Mutating a minibinder against a stress-response A/B barrel protein

The starting design is a 94-residue minibinder that rests two helices against its target, a stress-response A/B barrel domain-containing protein from Halioxenophilus aromaticivorans (possibly one domain of it). All structures and binding effects here are inferred by computation, not observed.

Target sequence: MLEVSELMIKHVVLLRFKTDASKQSIEEFVAEVSELKAKIDVVQHFDHGAAATINTGKFDYGVVAEFASAEDYSRYIEHPAHLALAGKMGGLIDDAASLQFDC

Starting design: QTRKEAFLEAAKGAALYAEMAAHYGGRHGVNVDDPLRFVKLSTEADLANKGITVDLTPYSEELQEIVELYRRSPEARREGDRRLEALAERVISQ

Structure prediction before any mutation:
């Protein structure tokens, strides 16, 4: 049996904030996103940020994360720091899109 | 922020996120087949970050009913909010 080549998992999330989300709540959310890589050791690549001035799409915030395997992605999703952050998104966002792909 | 306010914010956010997860979940996303587990764990984790320790296990049936109300309709969500308010008093009084 041939060993499958190493495939990374790329995780992309796009978020749109509710029009009534407060500036403070958004800043707290961004701070927590910024802490995820340090808190969750399976995260290998992690970029995030608010939409740039050139943005023509409908989303306000993006996260791009990378994992060595599907198991590491699952550990990220189930990590307490991510669980707390995910719950906060329910109160802050009115739209989201996501994609996970092998790369 | 009071302990009750922290609980309500965390639980409502988690319940709303569980409702949305079917549209945005990936292969290894939030387990939409067990939204009660997600809401429990997310709420407990958020409160722990704020130095508040609660165990929602004793309230699992009540929480399940609330989660289902959130998914049903905007009208049902208002009843879910009322039930969460009442639950918060008991949870925080642990």
């Amino acid at each position: 049996m041939l060993e499958v080549s190493e495939l990374m998992i790329k995780h992309v999330v796009l978020l749109r904030f509710k029009t009534d989300a407060s500036k403070q709540s958004i800043e707290e959310f961004v701070a927590e996103v910024s802490e995820l890589k340090a808190k969750i050791d399976v995260v290998q690549h992690f970029d995030h940020g608010a939409a740039a001035t050139i943005n023509t799409g409908k989303f306000d915030y993006g996260v791009v994360a990378e994992f060595a395997s599907a198991e590491d992605y699952s550990r990220y999703i189930e990590h307490p720091a991510h669980l707390a952050l995910a719950g906060k998104m329910g109160g802050l966002i009115d739209d989201a899109a996501s994609l996970q792909f092998d790369c | 922020q009071t302990r009750k306010e922290a609980f309500l914010e965390a639980a409502k956010g988690a319940a709303l996120y569980a409702e949305m997860a079917a549209h945005y979940g990936g292969r290894h996303g939030v387990n939409v087949d067990d939204p009660l587990r997600f809401v429990k764990l997310s709420t407990e984790a958020d409160l722990a970050n704020k130095g508040i320790t609660v165990d929602l296990t004793p309230y699992s049936e009540e929480l399940q009913e609330i989660v289902e109300l959130y998914r049903r309709s905007p009208e049902a969500r208002r009843e879910g909010d009322r039930r969460l308010e009442a639950l918060a008093e008991r949870v925080i009084s642990q």

On the binder's first helix, Leu16 lies against target Gly90, Tyr17 against Ala86 and Met89, and Met20 against Ile93, while Tyr24 hydrogen-bonds to target Asp95. On the second, Phe38, Ser42, Ala45 and Asp46 cover a helical stretch of the target that includes Pro80, Leu83, Ala84 and Ala86. Binder Arg37 and Asp46 form salt bridges with target Glu78 and Lys88, respectively, and binder Lys50 also sits near Lys88. Each trial mutates the best design so far, called the incumbent.

Trial 1. Problem: What does M20R+D46E do to the starting design? Solution: The modelled interaction gets stronger, and both mutations are carried forward. Binder Met20 packed against target Ile93; Arg20 instead hydrogen-bonds to that residue's backbone, though it brings a positive charge near target Lys18. Binder Glu46, like the shorter aspartate, touches target Ala84 and pairs with Lys88. This trial alone cannot say which mutation helps.

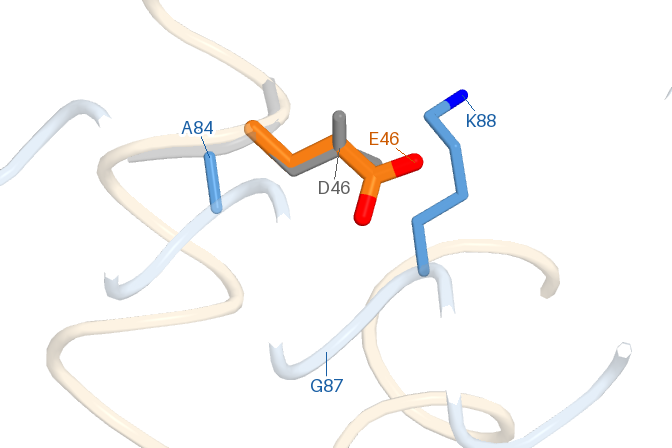
D46E near target Ala84, Gly87 and Lys88, with the old side chain gray, the new one orange and target residues blue. Dashes in these pictures mark polar contacts in a single prediction; the text counts only contacts that most of the models share.

Trial 2. Problem: How does A45V fare in the binder's second helix? Solution: It is predicted to bind far more weakly, and no reliable pose emerges. Binder Ala45 fits against target Pro80 and Ala84. Valine's branched side chain probably needs more room than this close approach allows, and it also suits a helix less well.

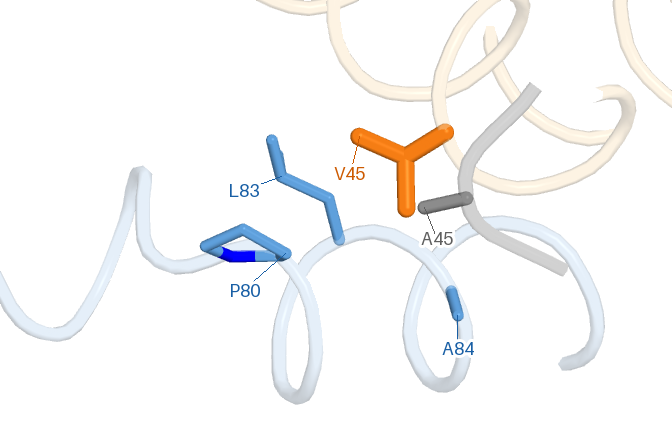
A45V beside target Pro80, Leu83 and Ala84.

Trial 3. Problem: What happens when R20M restores the binder's original methionine? Solution: It is predicted to be tolerated, with no real change, so the incumbent keeps Arg20. Methionine trades the backbone hydrogen bond for packing on target Ile93 and removes the like charge near Lys18; binder Val30 also reaches target Glu78. Since this variant differs from the start only by D46E, that mutation probably supplies most of the gain in trial 1.

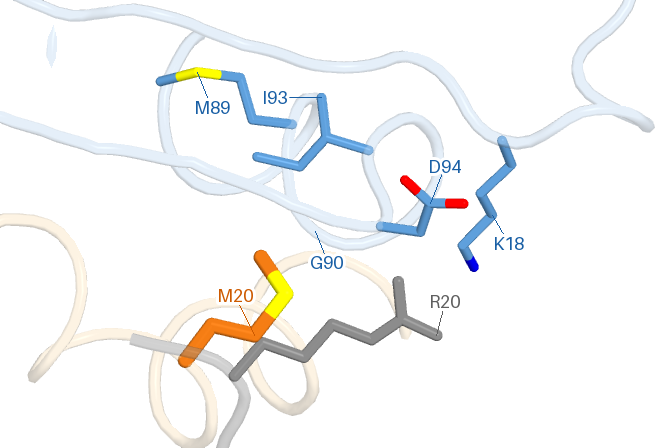
R20M among target Lys18, Met89, Gly90, Ile93 and Asp94.

Trial 4. Problem: What is the effect of S42E? Solution: The modelled interaction gets much weaker, and the binder's placement becomes uncertain. In the incumbent, Ser42 nestles against target Leu83 and hydrogen-bonds to the backbone of Leu83 and Gly87. Glutamate is longer and ordinarily cannot donate a hydrogen bond, so it likely fits this spot poorly.

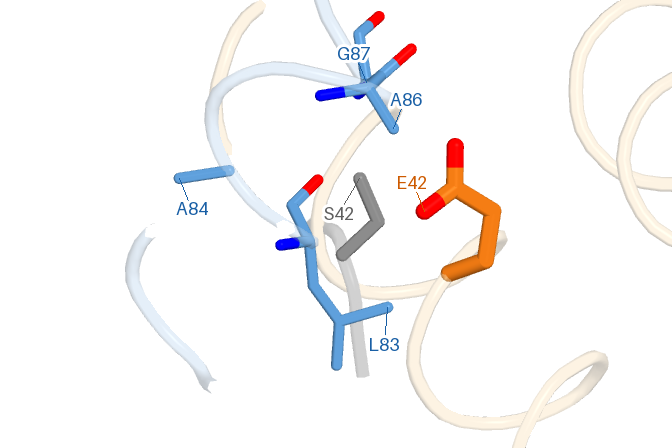
S42E with target Leu83, Ala84, Ala86 and Gly87.

Trial 5. Problem: How does E46L, replacing an acid with a hydrocarbon, compare? Solution: It is predicted to be severely damaging, leaving no dependable model of the complex. Binder Glu46 touches target Ala84 and forms a salt bridge with Lys88. Leucine cannot answer that positive charge, which may matter all the more with binder Lys50 nearby in the starting model.

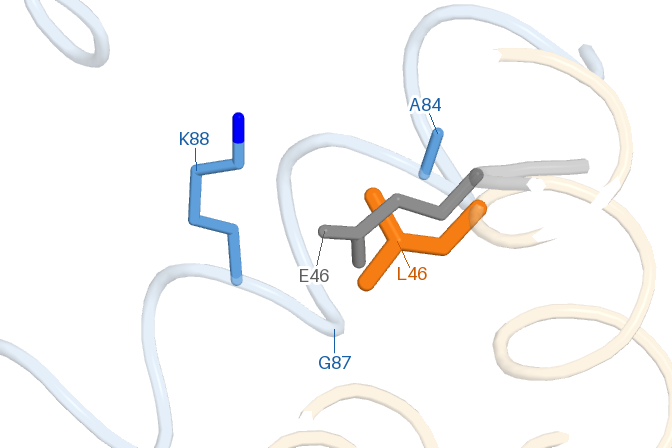
E46L next to target Ala84, Gly87 and Lys88.

Trial 6. Problem: What comes of G13H+Y17L in the binder's first helix? Solution: The pair is predicted to bind far worse, without a trustworthy pose. Binder Gly13 only grazes target Gly87, Gly90 and Gly91, while Tyr17 covers Ala86, Met89 and Gly90. Histidine may crowd that glycine-rich surface, or leucine may replace the ring poorly; the two effects cannot be separated here.

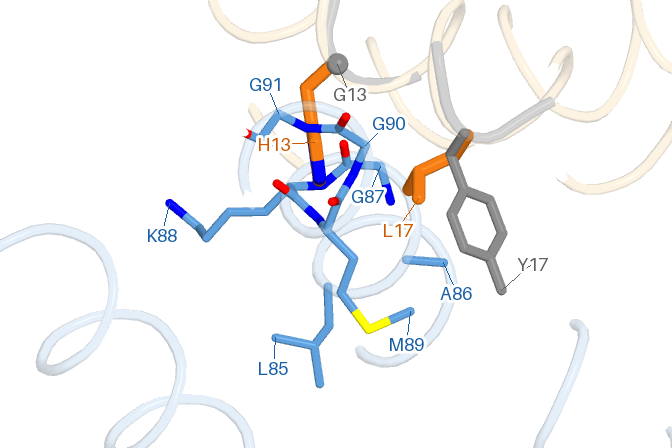
G13H+Y17L overlaid on the incumbent's pose, along target Leu85 through Gly91.

Trial 7. Problem: What does removing a hydroxyl with Y17F do? Solution: The modelled interaction stays about the same, and the incumbent stands. Binder Phe17 still lies against target Ala86 and Met89, although the contact with Gly90 drops away. The tyrosine hydroxyl apparently contributes little.

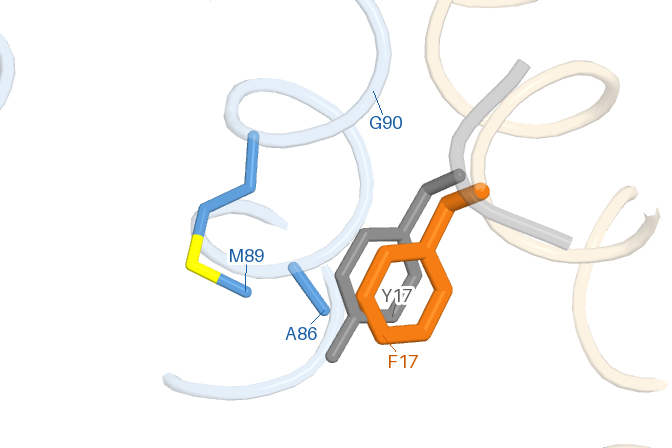
Y17F against target Ala86, Met89 and Gly90.

Trial 8. Problem: Where does S42D leave the design? Solution: It is predicted to bind much more weakly, with no settled position on the target. Aspartate is shorter than glutamate, but it too removes the hydroxyl with which binder Ser42 engages the backbone of target Leu83 and Gly87. A negative charge facing backbone carbonyl oxygens would plausibly be unfavorable.

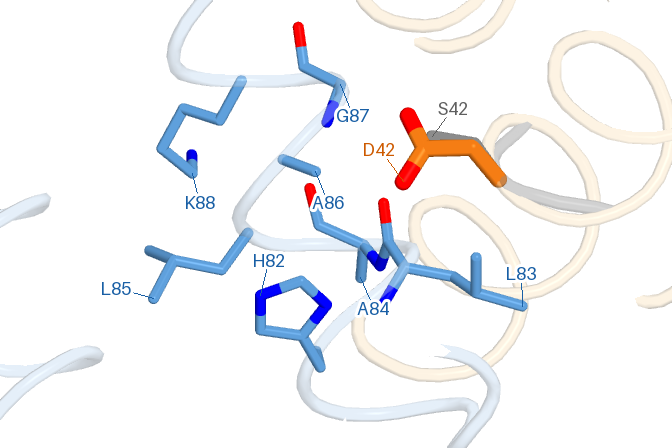
S42D superposed on the incumbent's pose, beside target His82 through Lys88.

Trial 9. Problem: How does the binder respond to A14N+L16N? Solution: The combination is predicted to be highly damaging, and no convincing complex forms in the model. Binder Ala14 brushes target Gly87, and Leu16 rests on Gly90. Asparagine makes both positions polar and is a poorer helix former than either original residue. Either mutation, or both, could be responsible.

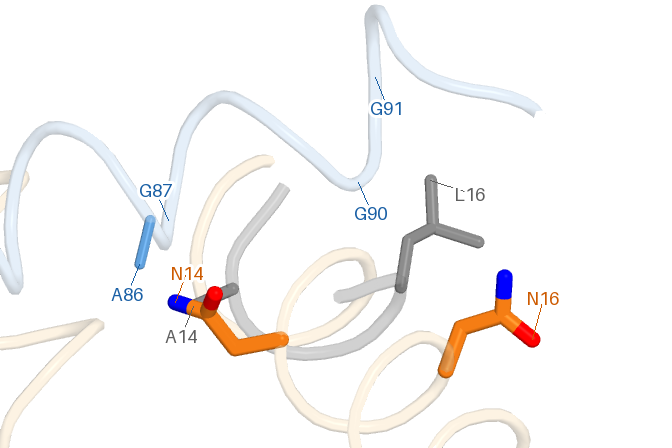
A14N+L16N near target Ala86, Gly87, Gly90 and Gly91.

Trial 10. Problem: What about an aromatic ring, introduced by S42F? Solution: The modelled interaction gets far weaker, and the pose is unresolved. Phenylalanine is uncharged, so charge cannot explain every loss at binder position 42. All three replacements are larger than serine and lack its hydroxyl, suggesting that the space by target Leu83 and Gly87 favors a small hydrogen-bond donor.

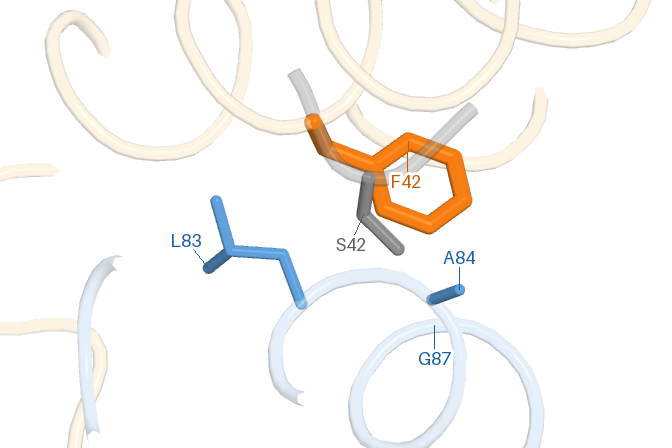
S42F facing target Leu83, Ala84 and Gly87.

Trial 11. Problem: What follows from L16W? Solution: The variant is predicted to bind far worse and cannot be placed with confidence. Binder Leu16 lies on target Gly90, which has no side chain and so invites a close approach. Tryptophan is also hydrophobic, but its broad, rigid ring may prevent the helix from seating there.

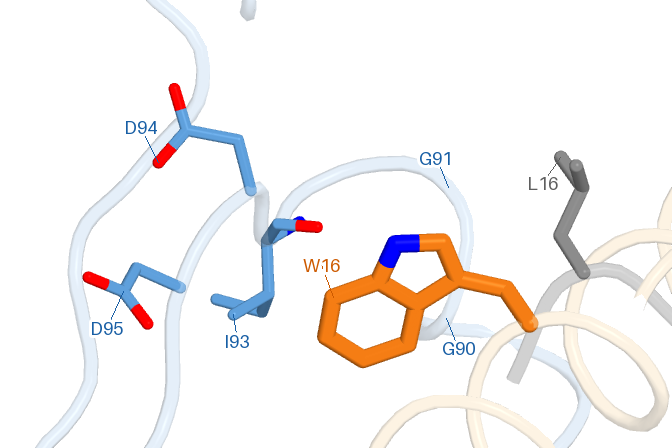
L16W with target Gly90, Gly91, Ile93, Asp94 and Asp95.

Trial 12. Problem: How do the two mutations in R20M+E46L behave together? Solution: They are predicted to bind much more weakly. This time there is a pose to inspect: binder Met20 packs on target Ile93, and Leu46 touches Ala84, Gly87 and Lys88 without a salt bridge. R20M alone is neutral and E46L alone is damaging in the predictions, so leucine is the likely cause. Extra packing does not seem to replace the acid.

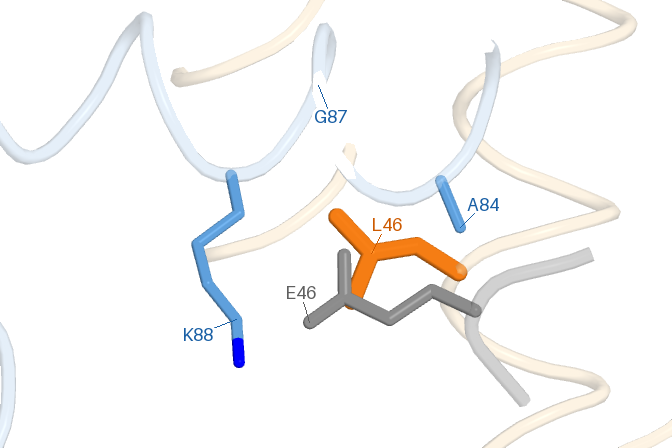
The E46L mutation of this pair, with target Ala84, Gly87 and Lys88.

Trial 13. Problem: What happens when Y17T swaps a ring for a small polar side chain? Solution: It is predicted to be advantageous and joins the incumbent. Binder Tyr17 lay across target Ala86, Met89 and Gly90; Thr17 packs on Gly87 and hydrogen-bonds to the backbone of Ala86, Gly87 and Gly90. Binder Ala14 gains a backbone-to-backbone hydrogen bond with target Gly87, and binder Glu46 shifts its packing from Ala84 to Lys88. A short side chain probably lets the helix settle closer, with its hydroxyl within reach of exposed backbone.

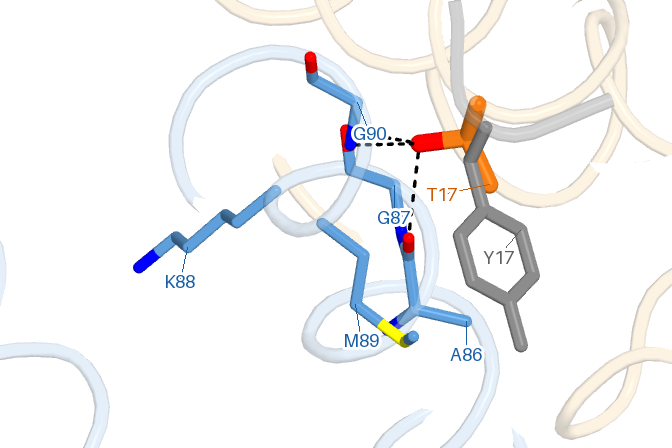
Y17T beside target Ala86, Gly87, Lys88, Met89 and Gly90.

Trial 14. Problem: What does G26L do in a loop of the binder? Solution: The variant is predicted to bind more tightly and becomes the incumbent. Gly26 had no consistent target contact, and Leu26 merely skims target Ser98, which hardly explains the gain. Nearby, binder His23 gains a hydrogen bond to the backbone of target Asp94, while Tyr24 leaves Asp95 to pack on Met89 and hydrogen-bond to its backbone. Leucine may act indirectly, by restricting the loop and repositioning these neighbors.

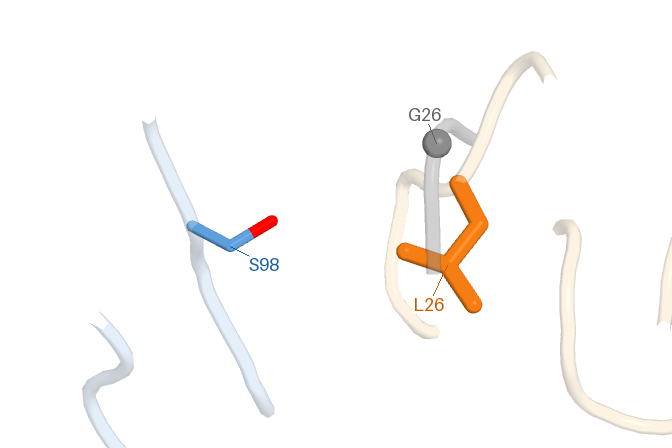
G26L near target Ser98.

Trial 15. Problem: How does L41K fare in the second helix? Solution: It is predicted to bind worse, so Leu41 stays. Both side chains touch target Leu83, but lysine is probably a poorer partner for that hydrophobic residue. The interface also shifts: binder Leu26 and His28 pick up target Ala96 and Met89, respectively, while Thr17 loses its packing on Gly87, and His23 and Tyr24 lose their hydrogen bonds to the backbone of Asp94 and Met89.

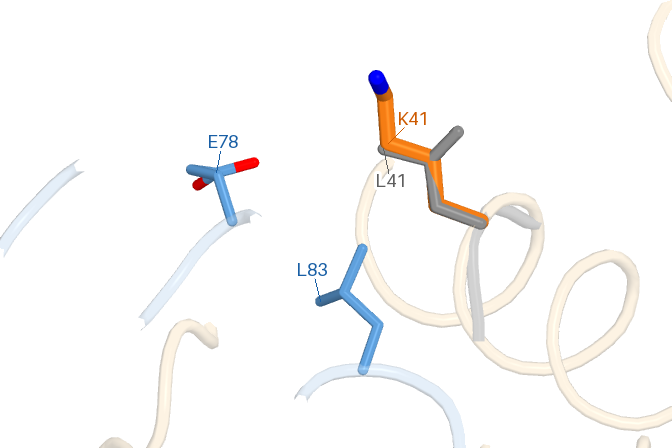
L41K with target Glu78 and Leu83.

Trial 16. Problem: What is the result of G13K? Solution: The modelled interaction gets much weaker, and the incumbent is retained. Binder Gly13 lightly touches target Gly87 and Gly90; Lys13 makes only glancing contact with Gly87 and Lys88. Hydrogen bonds to the target backbone disappear, from binder Ala14 to Gly87, Thr17 to Ala86 and Arg20 to Asp94. The added bulk may hold the helix away, which would also fit the histidine in trial 6.

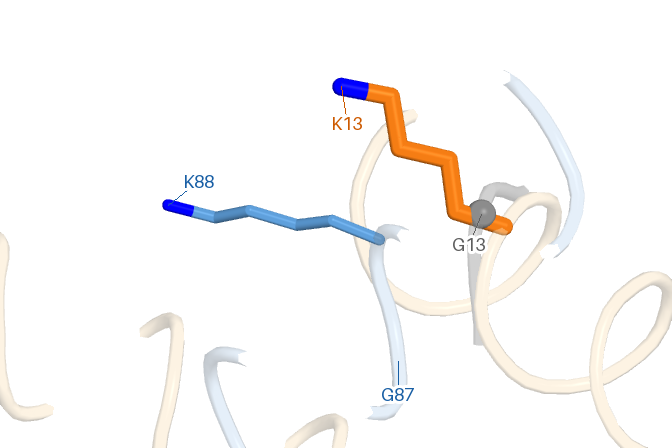
G13K beside target Gly87 and Lys88.

The best design overall is the one from trial 14, carrying Y17T+M20R+G26L+D46E. It has a confidently modelled interface and is predicted to bind far better than the start.

Final design: QTRKEAFLEAAKGAALTAERAAHYGLRHGVNVDDPLRFVKLSTEAELANKGITVDLTPYSEELQEIVELYRRSPEARREGDRRLEALAERVISQ

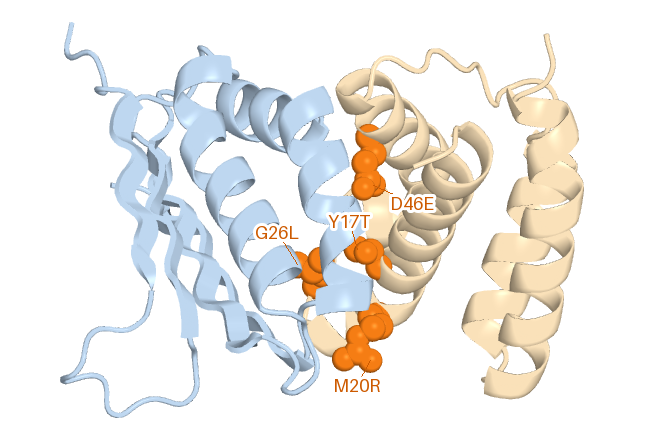
The final complex, with the target pale blue, the binder pale orange and side chains that differ from the start as orange spheres.

Against this target, the predictions favor a binder that lies close to the exposed backbone from Ala86 to Asp94. On the binder's first helix, that means glycine at 13, threonine rather than a ring at 17, and retaining Ala14 and Leu16. Binder His23 and Tyr24 add hydrogen bonds to the target backbone, and Tyr24 also packs on target Met89, Ile93 and Ala96. Position 20 accepts arginine or methionine in the setting tested, and leucine is preferred to glycine in the loop at 26.

On the second helix, the predictions favor hydrophobic Leu41 and small, hydrogen-bonding Ser42 against target Leu83, compact Ala45 against target Pro80 and Ala84, and glutamate at 46 beside target Lys88, although the final model shows packing there rather than a salt bridge. Binder Phe38 covers target Leu83 and Ala86, and Arg37 pairs with target Glu78, but neither is tested by mutation. The changes to avoid, by these predictions, are added bulk at binder positions 13, 16, 42 and 45, lysine at 41, and a hydrophobic replacement for the acid at 46.